Engineer: The target is an acyl-CoA thioesterase from an Actinomycetota bacterium: MTIHRIQIDRRFSDLDQLGHVNNVVYGDYIQEARIRVNRRVRAEGIEMPAQVVARQEIDYIRPLHLNPEPIVVEVWVASVGNSSYVQLQRIFDNDGTLAAKARTVVVAFDPIAEKSLPLPASFREYLLGSLEVVE

The starting binder is a nanobody, numbered sequentially along its chain: QVQLQESGGGLVQAGGSLRLSCAASGSLFGVYAMGWYRQAPGKQRELVAAILDDGETIYANSVKGRFTISRDNAANTVYLQMNSLKPEDTAVYYCNVMKELSFYQPITYWGQGTQVTVSS

Backbone model:
């Protein structure tokens, strides 16, 4: 069972004029969380291909405000395809309130050929072993 | 380019302790992890411990509870405190540094290695 939990600090510049975290910034939190997860996976000795996001869907559930306490982004793998995989995310306020949900399709990519690649075997095996069903 | 210098290896009796150090220098922008691997004769190089730039640590199961990784950010130095050493810990220990380039290409730099020998 592999659900990554990433703490991210809020910044004054994240806010709109209503004092809410701007909806565009939720995408930045998800990207930061994905980057930190990738770094953890590489630090475990897993080789990863170049990757691009092909699709991201975000459901905004409750507003976030400025708070010195970090938000928490949960990230896990929900499915694995031939050259892609799906990550799901949940964004929580510091009190555990669910603020957003997201679905991100990630594709292994050759930046020189500008084409998708089949997931390398070792990385595919890692992803399959980390699959999580969250209800 | 990153340069890594390990120190602190040697001969120690079973049950003893050693502290390994690895000083990193050179172009350190983009370093996100530092760690230790080891390789015993006839075996594959294996992860021992890693520390990420956010302070999170990773340990191999075989060393958990006995080894502690830590980092001095000001000195760009990572340490491995090895307690309750066993003959099975005998290996060459390699420091590594993981860095990301601006094109999302990871690069791993390796030290030259330091021998740790645990006698029974």
């Amino acid at each position: 069972m592999t659900i990554h939990r990433i703490q991210i600090d809020r910044r004054f510049s994240d806010l709109d004029q209503l004092g809410h975290v701007n909806n565009v910034v939720y995408g930045d939190y998800i990207q930061e969380a994905r980057i930190r997860v990738n770094r953890r996976v590489r630090a475990e000795g897993i080789e990863m291909p170049a990757q691009v996001v092909a699709r991201q869907e975000i459901d905004y559930i409750r507003p976030l405000h400025l708070n010195p306490e970090p938000i928490v982004v949960e990230v896990w793998v929900a499915s694995v395809g031939n050259s892609s995989y799906v990550q799901l995310q949940r964004i929580f306020d510091n009190d555990g309130t669910l603020a957003a949900k997201a679905r991100t399709v990630v594709v292994a990519f050759d930046p020189i050929a500008e084409k998708s690649l089949p997931l390398p075997a070792s990385f595919r095996e890692y992803l399959l072993g980390s699959l999580e069903v969250v209800e | 380019q990153v340069q890594l210098q390990e120190s602190g290896g040697g001969l120690v009796q079973a049950g003893g302790s050693l502290r390994l150090s690895c000083a990193a220098s050179g172009s350190l922008f983009g370093v996100y992890a530092m760690g230790w691997y080891r390789q015993a004769p006839g075996k594959q190089r294996e992860l021992v411990a890693a520390i990420l730039d956010d302070g999170e640590t990773i340990y191999a199961n075989s060393v958990k509870g006995r080894f502690t990784i830590s980092r001095d950010n000001a000195a760009n130095t990572v340490y491995l405190q090895m307690n309750s050493l066993k003959p099975e810990d005998t290996a060459v220990y390699y420091c590594n540094v993981m860095k990301e380039l601006s094109f999302y290409q990871p690069i791993t730099y390796w030290g030259q290695g330091t021998q740790v020998t645990v006698s029974s």

Where does it sit?

Analyst: On an arginine-rich helical patch: the target's R39, R40, R42, A43 and E44. Structures and binding outcomes alike are predictions from a modeled interface, not measurements.

Engineer: The nanobody's Y32 touches target R39; its L52 touches R39, R40 and A43; its M98, R42 and A43. Should I expect Y32→E + L52→E + M98→V to change binding?

Analyst: Yes, much for the worse in prediction, with no reliable placement. Acids may complement arginines, but perhaps cannot replace the lost packing.

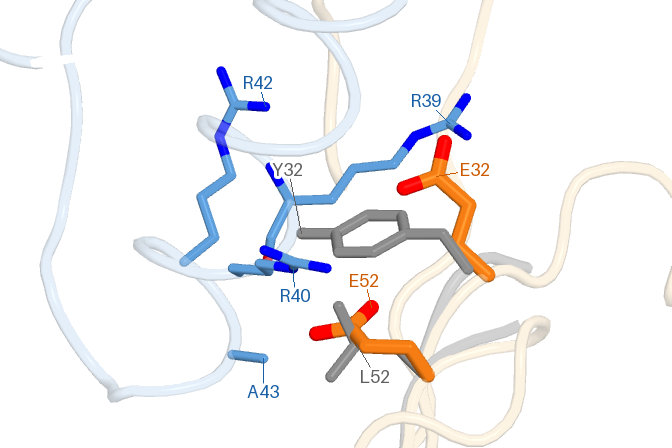
L52→E + Y32→E overlaid on the earlier pose, old side chains gray, new orange, and target R39, R40, R42 and A43 blue. Dashes in these pictures mark polar contacts in a single prediction; the text counts only contacts that most of the models share.

Engineer: Binder I58 touches target A43 and E44, while Q105 lacks steady contact. Does Y32→F + I58→K + Q105→L strengthen the hold?

Analyst: No, predicted binding is far weaker and the pose uncertain. Lysine near arginines is a plausible cause, though not isolated.

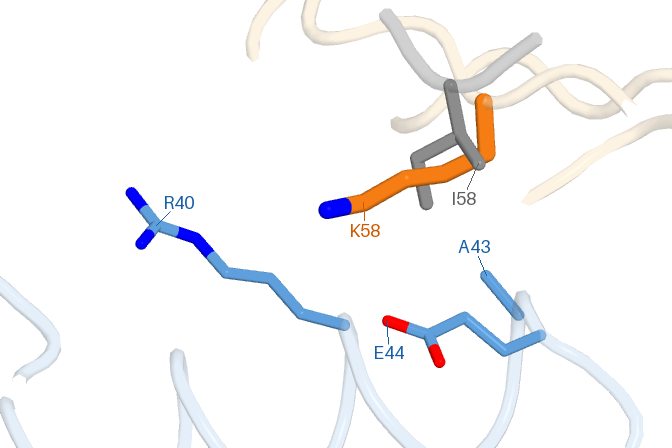
I58→K beside target R40, A43 and E44.

Engineer: Binder E100 forms salt bridges with target R39 and R42; D54 has no steady partner. True or false: Y32→D + D54→K + E100→W boosts affinity.

Analyst: False; predicted affinity plunges, and no dependable pose emerges. Removing the bridging acid while adding positive charge probably suits this patch poorly.

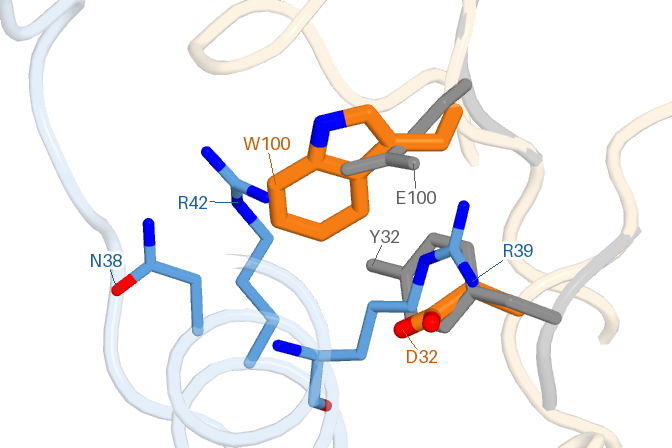
E100→W + Y32→D on the earlier pose, near target R39 and R42.

Engineer: Is Y32→K + L52→S + E100→N, replacing three partners of target R39, bad news?

Analyst: Yes, very bad for predicted binding. The placement is unresolved, but reduced packing and lost charge pairing could both contribute.

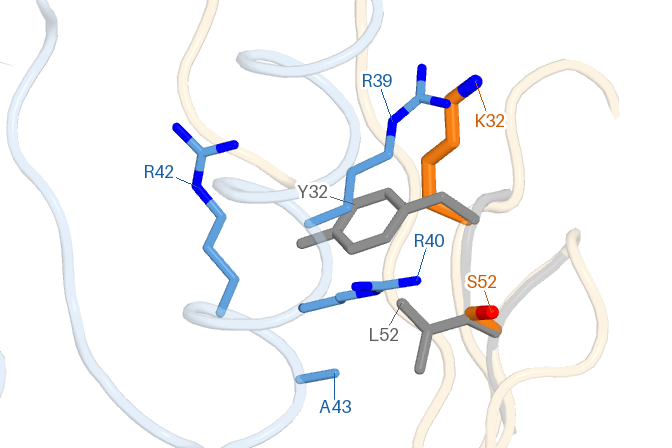
L52→S + Y32→K on the earlier pose, near target R39, R40 and A43.

Engineer: Does D54→W alone, at that unengaged CDR2 position, sacrifice binding strength?

Analyst: No, predicted strength is about preserved. Tryptophan lies against target R36 and R39, and binder Y37 and Y104 gain contacts, but L52, E56 and I58 lose some packing. These shifts may cancel. The start remains the incumbent.

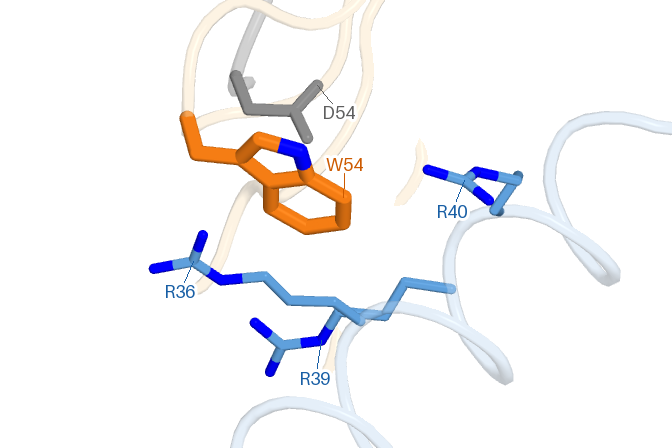
D54→W beside target R36, R39 and R40.

Engineer: Should I expect L52→Y + D54→N + E100→K, altering the helix-packing leucine and the bridging acid, to leave binding intact?

Analyst: No, expect it to worsen greatly. The mutant has no trustworthy pose; lysine probably repels the arginines that glutamate attracts.

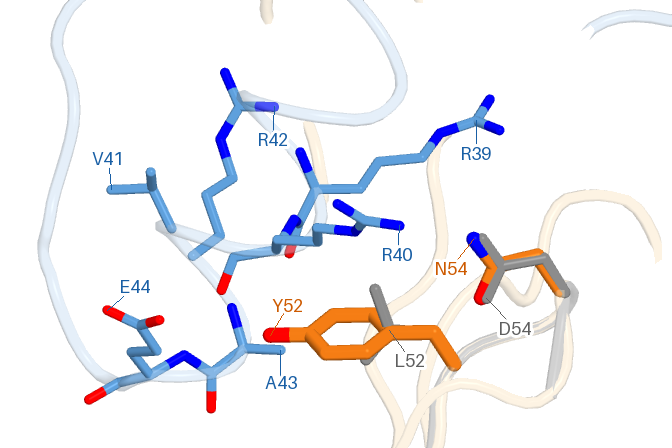
L52→Y + D54→N on the earlier pose, along target R39 to E44.

Engineer: Binder A33 grazes target A43, which I58 and M98 also contact. Does A33→I + I58→W + M98→Q strengthen the hold?

Analyst: No, modeled binding weakens, without a settled placement. Larger side chains may crowd the close fit around that alanine.

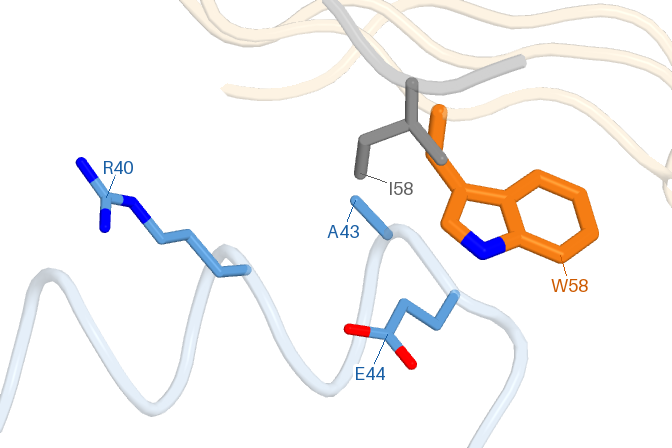
I58→W beside target R40, A43 and E44.

Engineer: True or false: Y32→T + D54→P + E100→I, replacing the ring and an acid against target R39, boosts affinity.

Analyst: False; computed affinity falls sharply, leaving the contacts uncertain. Isoleucine cannot form salt bridges, and proline might distort CDR2.

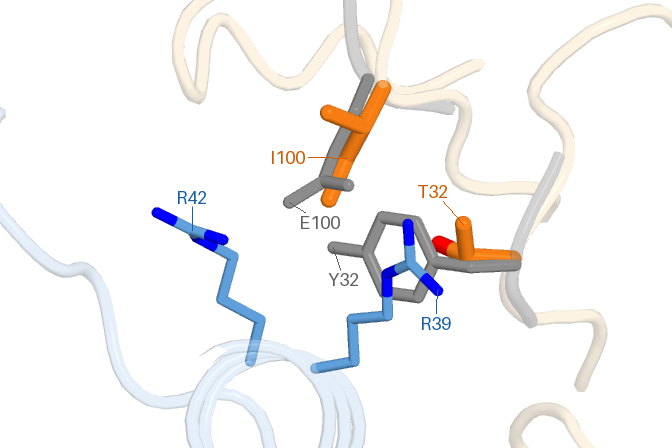
Y32→T + E100→I on the earlier pose, near target R39 and R42.

Engineer: Is Y32→A + L52→I + D54→L bad news? It changes two residues resting on target R39 but keeps E100.

Analyst: Yes, predicted binding is far worse, with no clear pose. Keeping the bridging acids seems insufficient; the ring or leucine's shape may matter too.

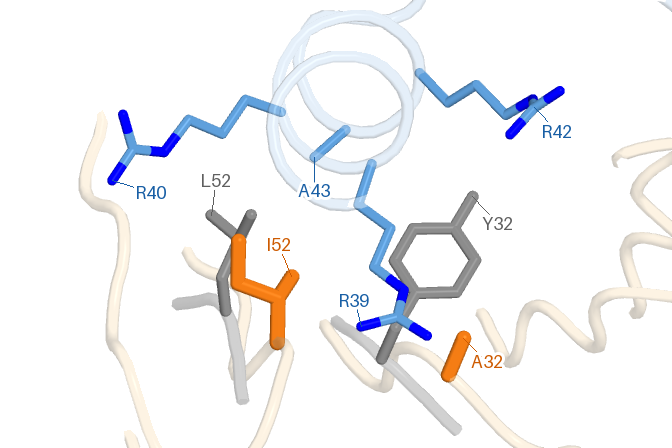
L52→I + Y32→A near target R39, R40 and A43.

Engineer: In CDR3, P106 rests against target R42. Does Y32→W + L52→G + P106→F sacrifice strength?

Analyst: Yes, a great deal in prediction, and the placement is unreliable. Glycine may leave a gap while the larger rings crowd their neighbors.

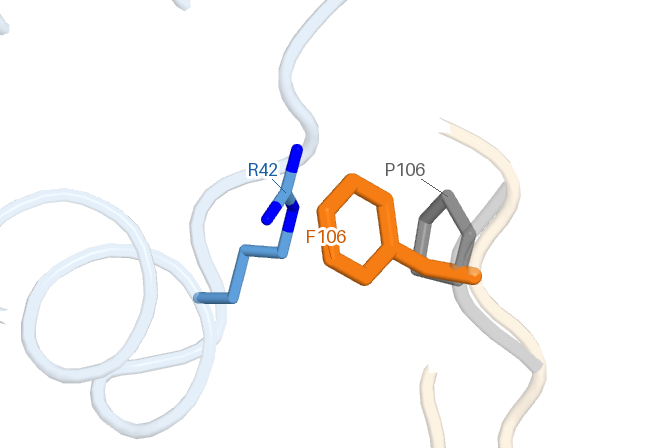
P106→F on the earlier pose, beside target R42.

Engineer: Should I expect P106→S alone, at that same R42 contact, to change binding?

Analyst: Yes, for the better in prediction. Serine still touches R42, while binder F103 gains target Q31 and I35, and binder Y104 gains target A50. Removing proline's backbone constraint may let CDR3 settle closer. This mutant becomes the incumbent.

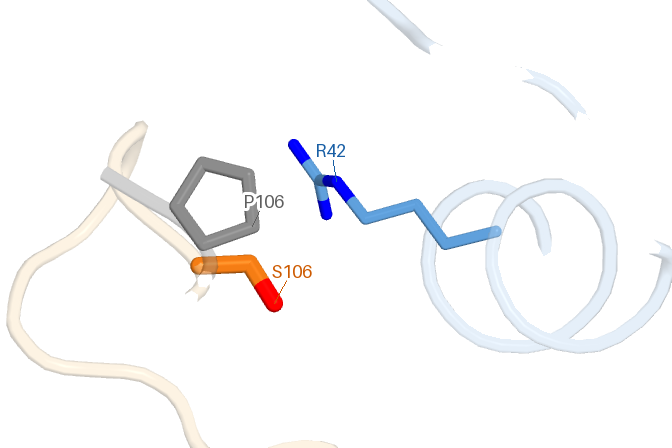
P106→S beside target R42.

Engineer: The nanobody's own A50 only brushes target A43, one of L52's partners. Does A50→V + L52→D + D54→Q strengthen the hold?

Analyst: No, predicted binding is much weaker, with no credible pose. Aspartate may be costly to bury where leucine provides nonpolar packing.

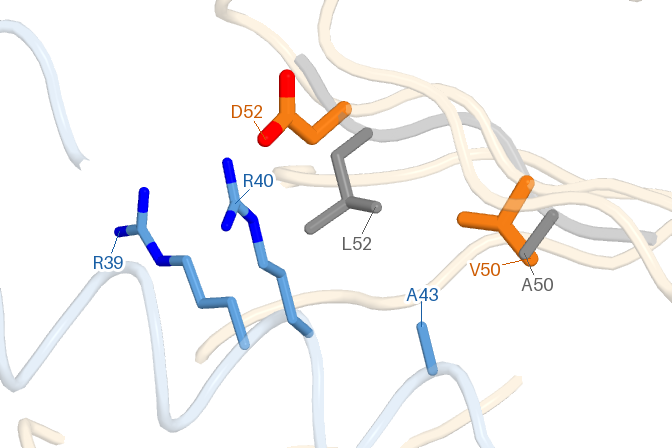
L52→D + A50→V near target R39, R40 and A43.

Engineer: Binder F103 touches target Q31 and I35; D54 and S102 have no lasting contacts. True or false: D54→W + S102→P + F103→Y boosts affinity.

Analyst: True, predicted affinity rises, making this the incumbent. Y103 lies against target A50, V52, F109 and P111, and pairs backbone to backbone with Q51. Binder Y104 gains target I35 and a backbone hydrogen bond to R42, and binder Q105 reaches target A50. W54 meets target R36 and R39, while L52 and E56 lose some packing.

P102 makes no steady contact but may shape the loop. Since D54→W alone is neutral in the starting design, the CDR3 changes plausibly contribute, though neither is isolated.

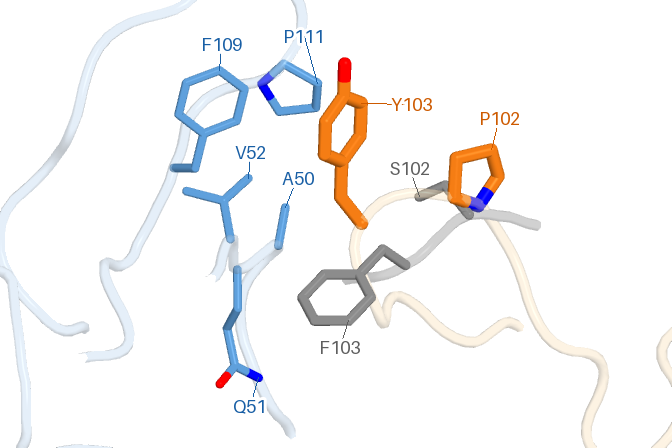
F103→Y + S102→P, with the old binder on the new pose, near target A50, Q51, V52, F109 and P111.

Engineer: Binder Y104 touches target I35 and Q51 and hydrogen-bonds to R34, besides its R42 bond. Y32 still meets target R39, and E56 pairs with target R40. Is Y32→F + E56→D + Y104→G bad news?

Analyst: No, it's good news for predicted binding, and becomes the incumbent. F32 touches both R39 and R42, D56 keeps the salt bridge, and G104 keeps the backbone bond. Target R42 also gains a salt bridge from E100 and a backbone hydrogen bond with Q105, while binder I58 picks up A43. Glycine may help the loop fit around R42, but the credit belongs to the set.

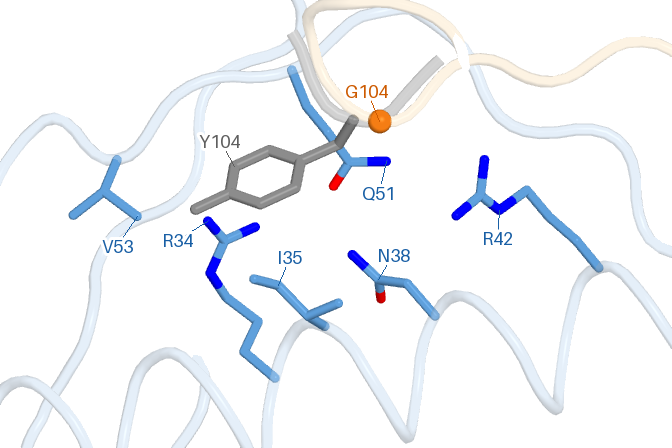
Y104→G near target R34, I35, R42 and Q51.

Engineer: Binder L52 now rests on target R40, with which T57 makes a backbone hydrogen bond; Q105 engages target R42 and A50. Does L52→Y + T57→Y + Q105→V sacrifice strength?

Analyst: Yes, predicted strength drops steeply, and the pose becomes uncertain. The tyrosines may crowd R40, or branched valine may disturb CDR3's backbone.

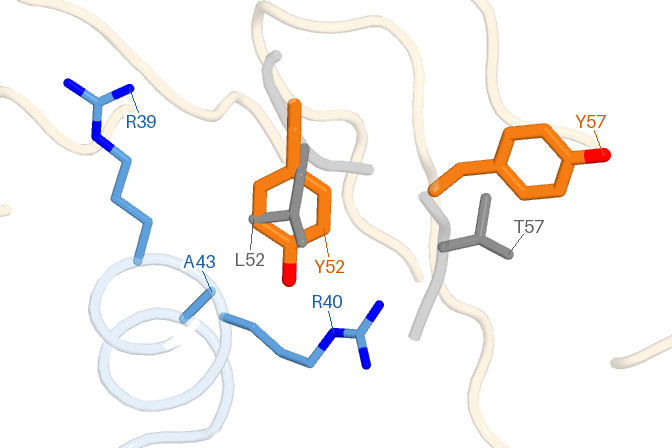
L52→Y + T57→Y near target R39, R40 and A43.

Engineer: Which design comes out best?

Analyst: The incumbent, carrying Y32→F + D54→W + E56→D + S102→P + F103→Y + Y104→G + P106→S. It has a confidently modeled interface and is predicted to bind far better than the start: QVQLQESGGGLVQAGGSLRLSCAASGSLFGVFAMGWYRQAPGKQRELVAAILDWGDTIYANSVKGRFTISRDNAANTVYLQMNSLKPEDTAVYYCNVMKELPYGQSITYWGQGTQVTVSS

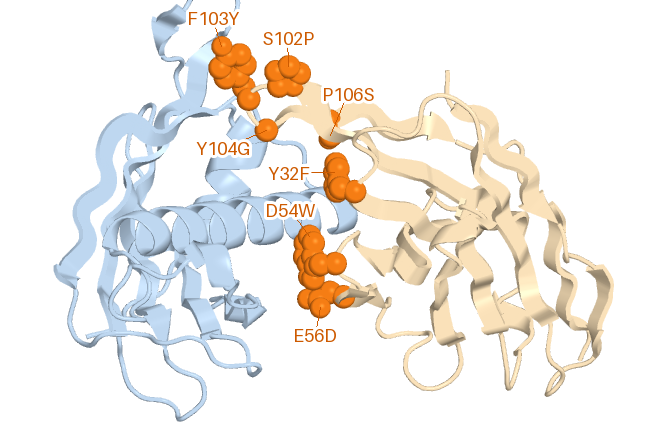
The final complex, target pale blue and binder pale orange, with side chains changed from the start as orange spheres.

Engineer: What does this target want from a binder?

Analyst: The predictions favor meeting its arginines with both charge and packing. Binder acids D53, D56 and E100 pair with target R39, R40 and R42, while aromatic F32 and W54 and nonpolar L52, I58 and M98 cover the helix. In CDR3, they favor aromatic Y103 against the target's hydrophobic patch around V52 and F109, with small residues at 104 and 106 and backbone hydrogen bonds to R42.

They disfavor mutants that replace L52 or E100, introduce lysine near the arginines, or put bulk around target A43. Those warnings all come from combined mutations, so the cost of each alone remains uncertain.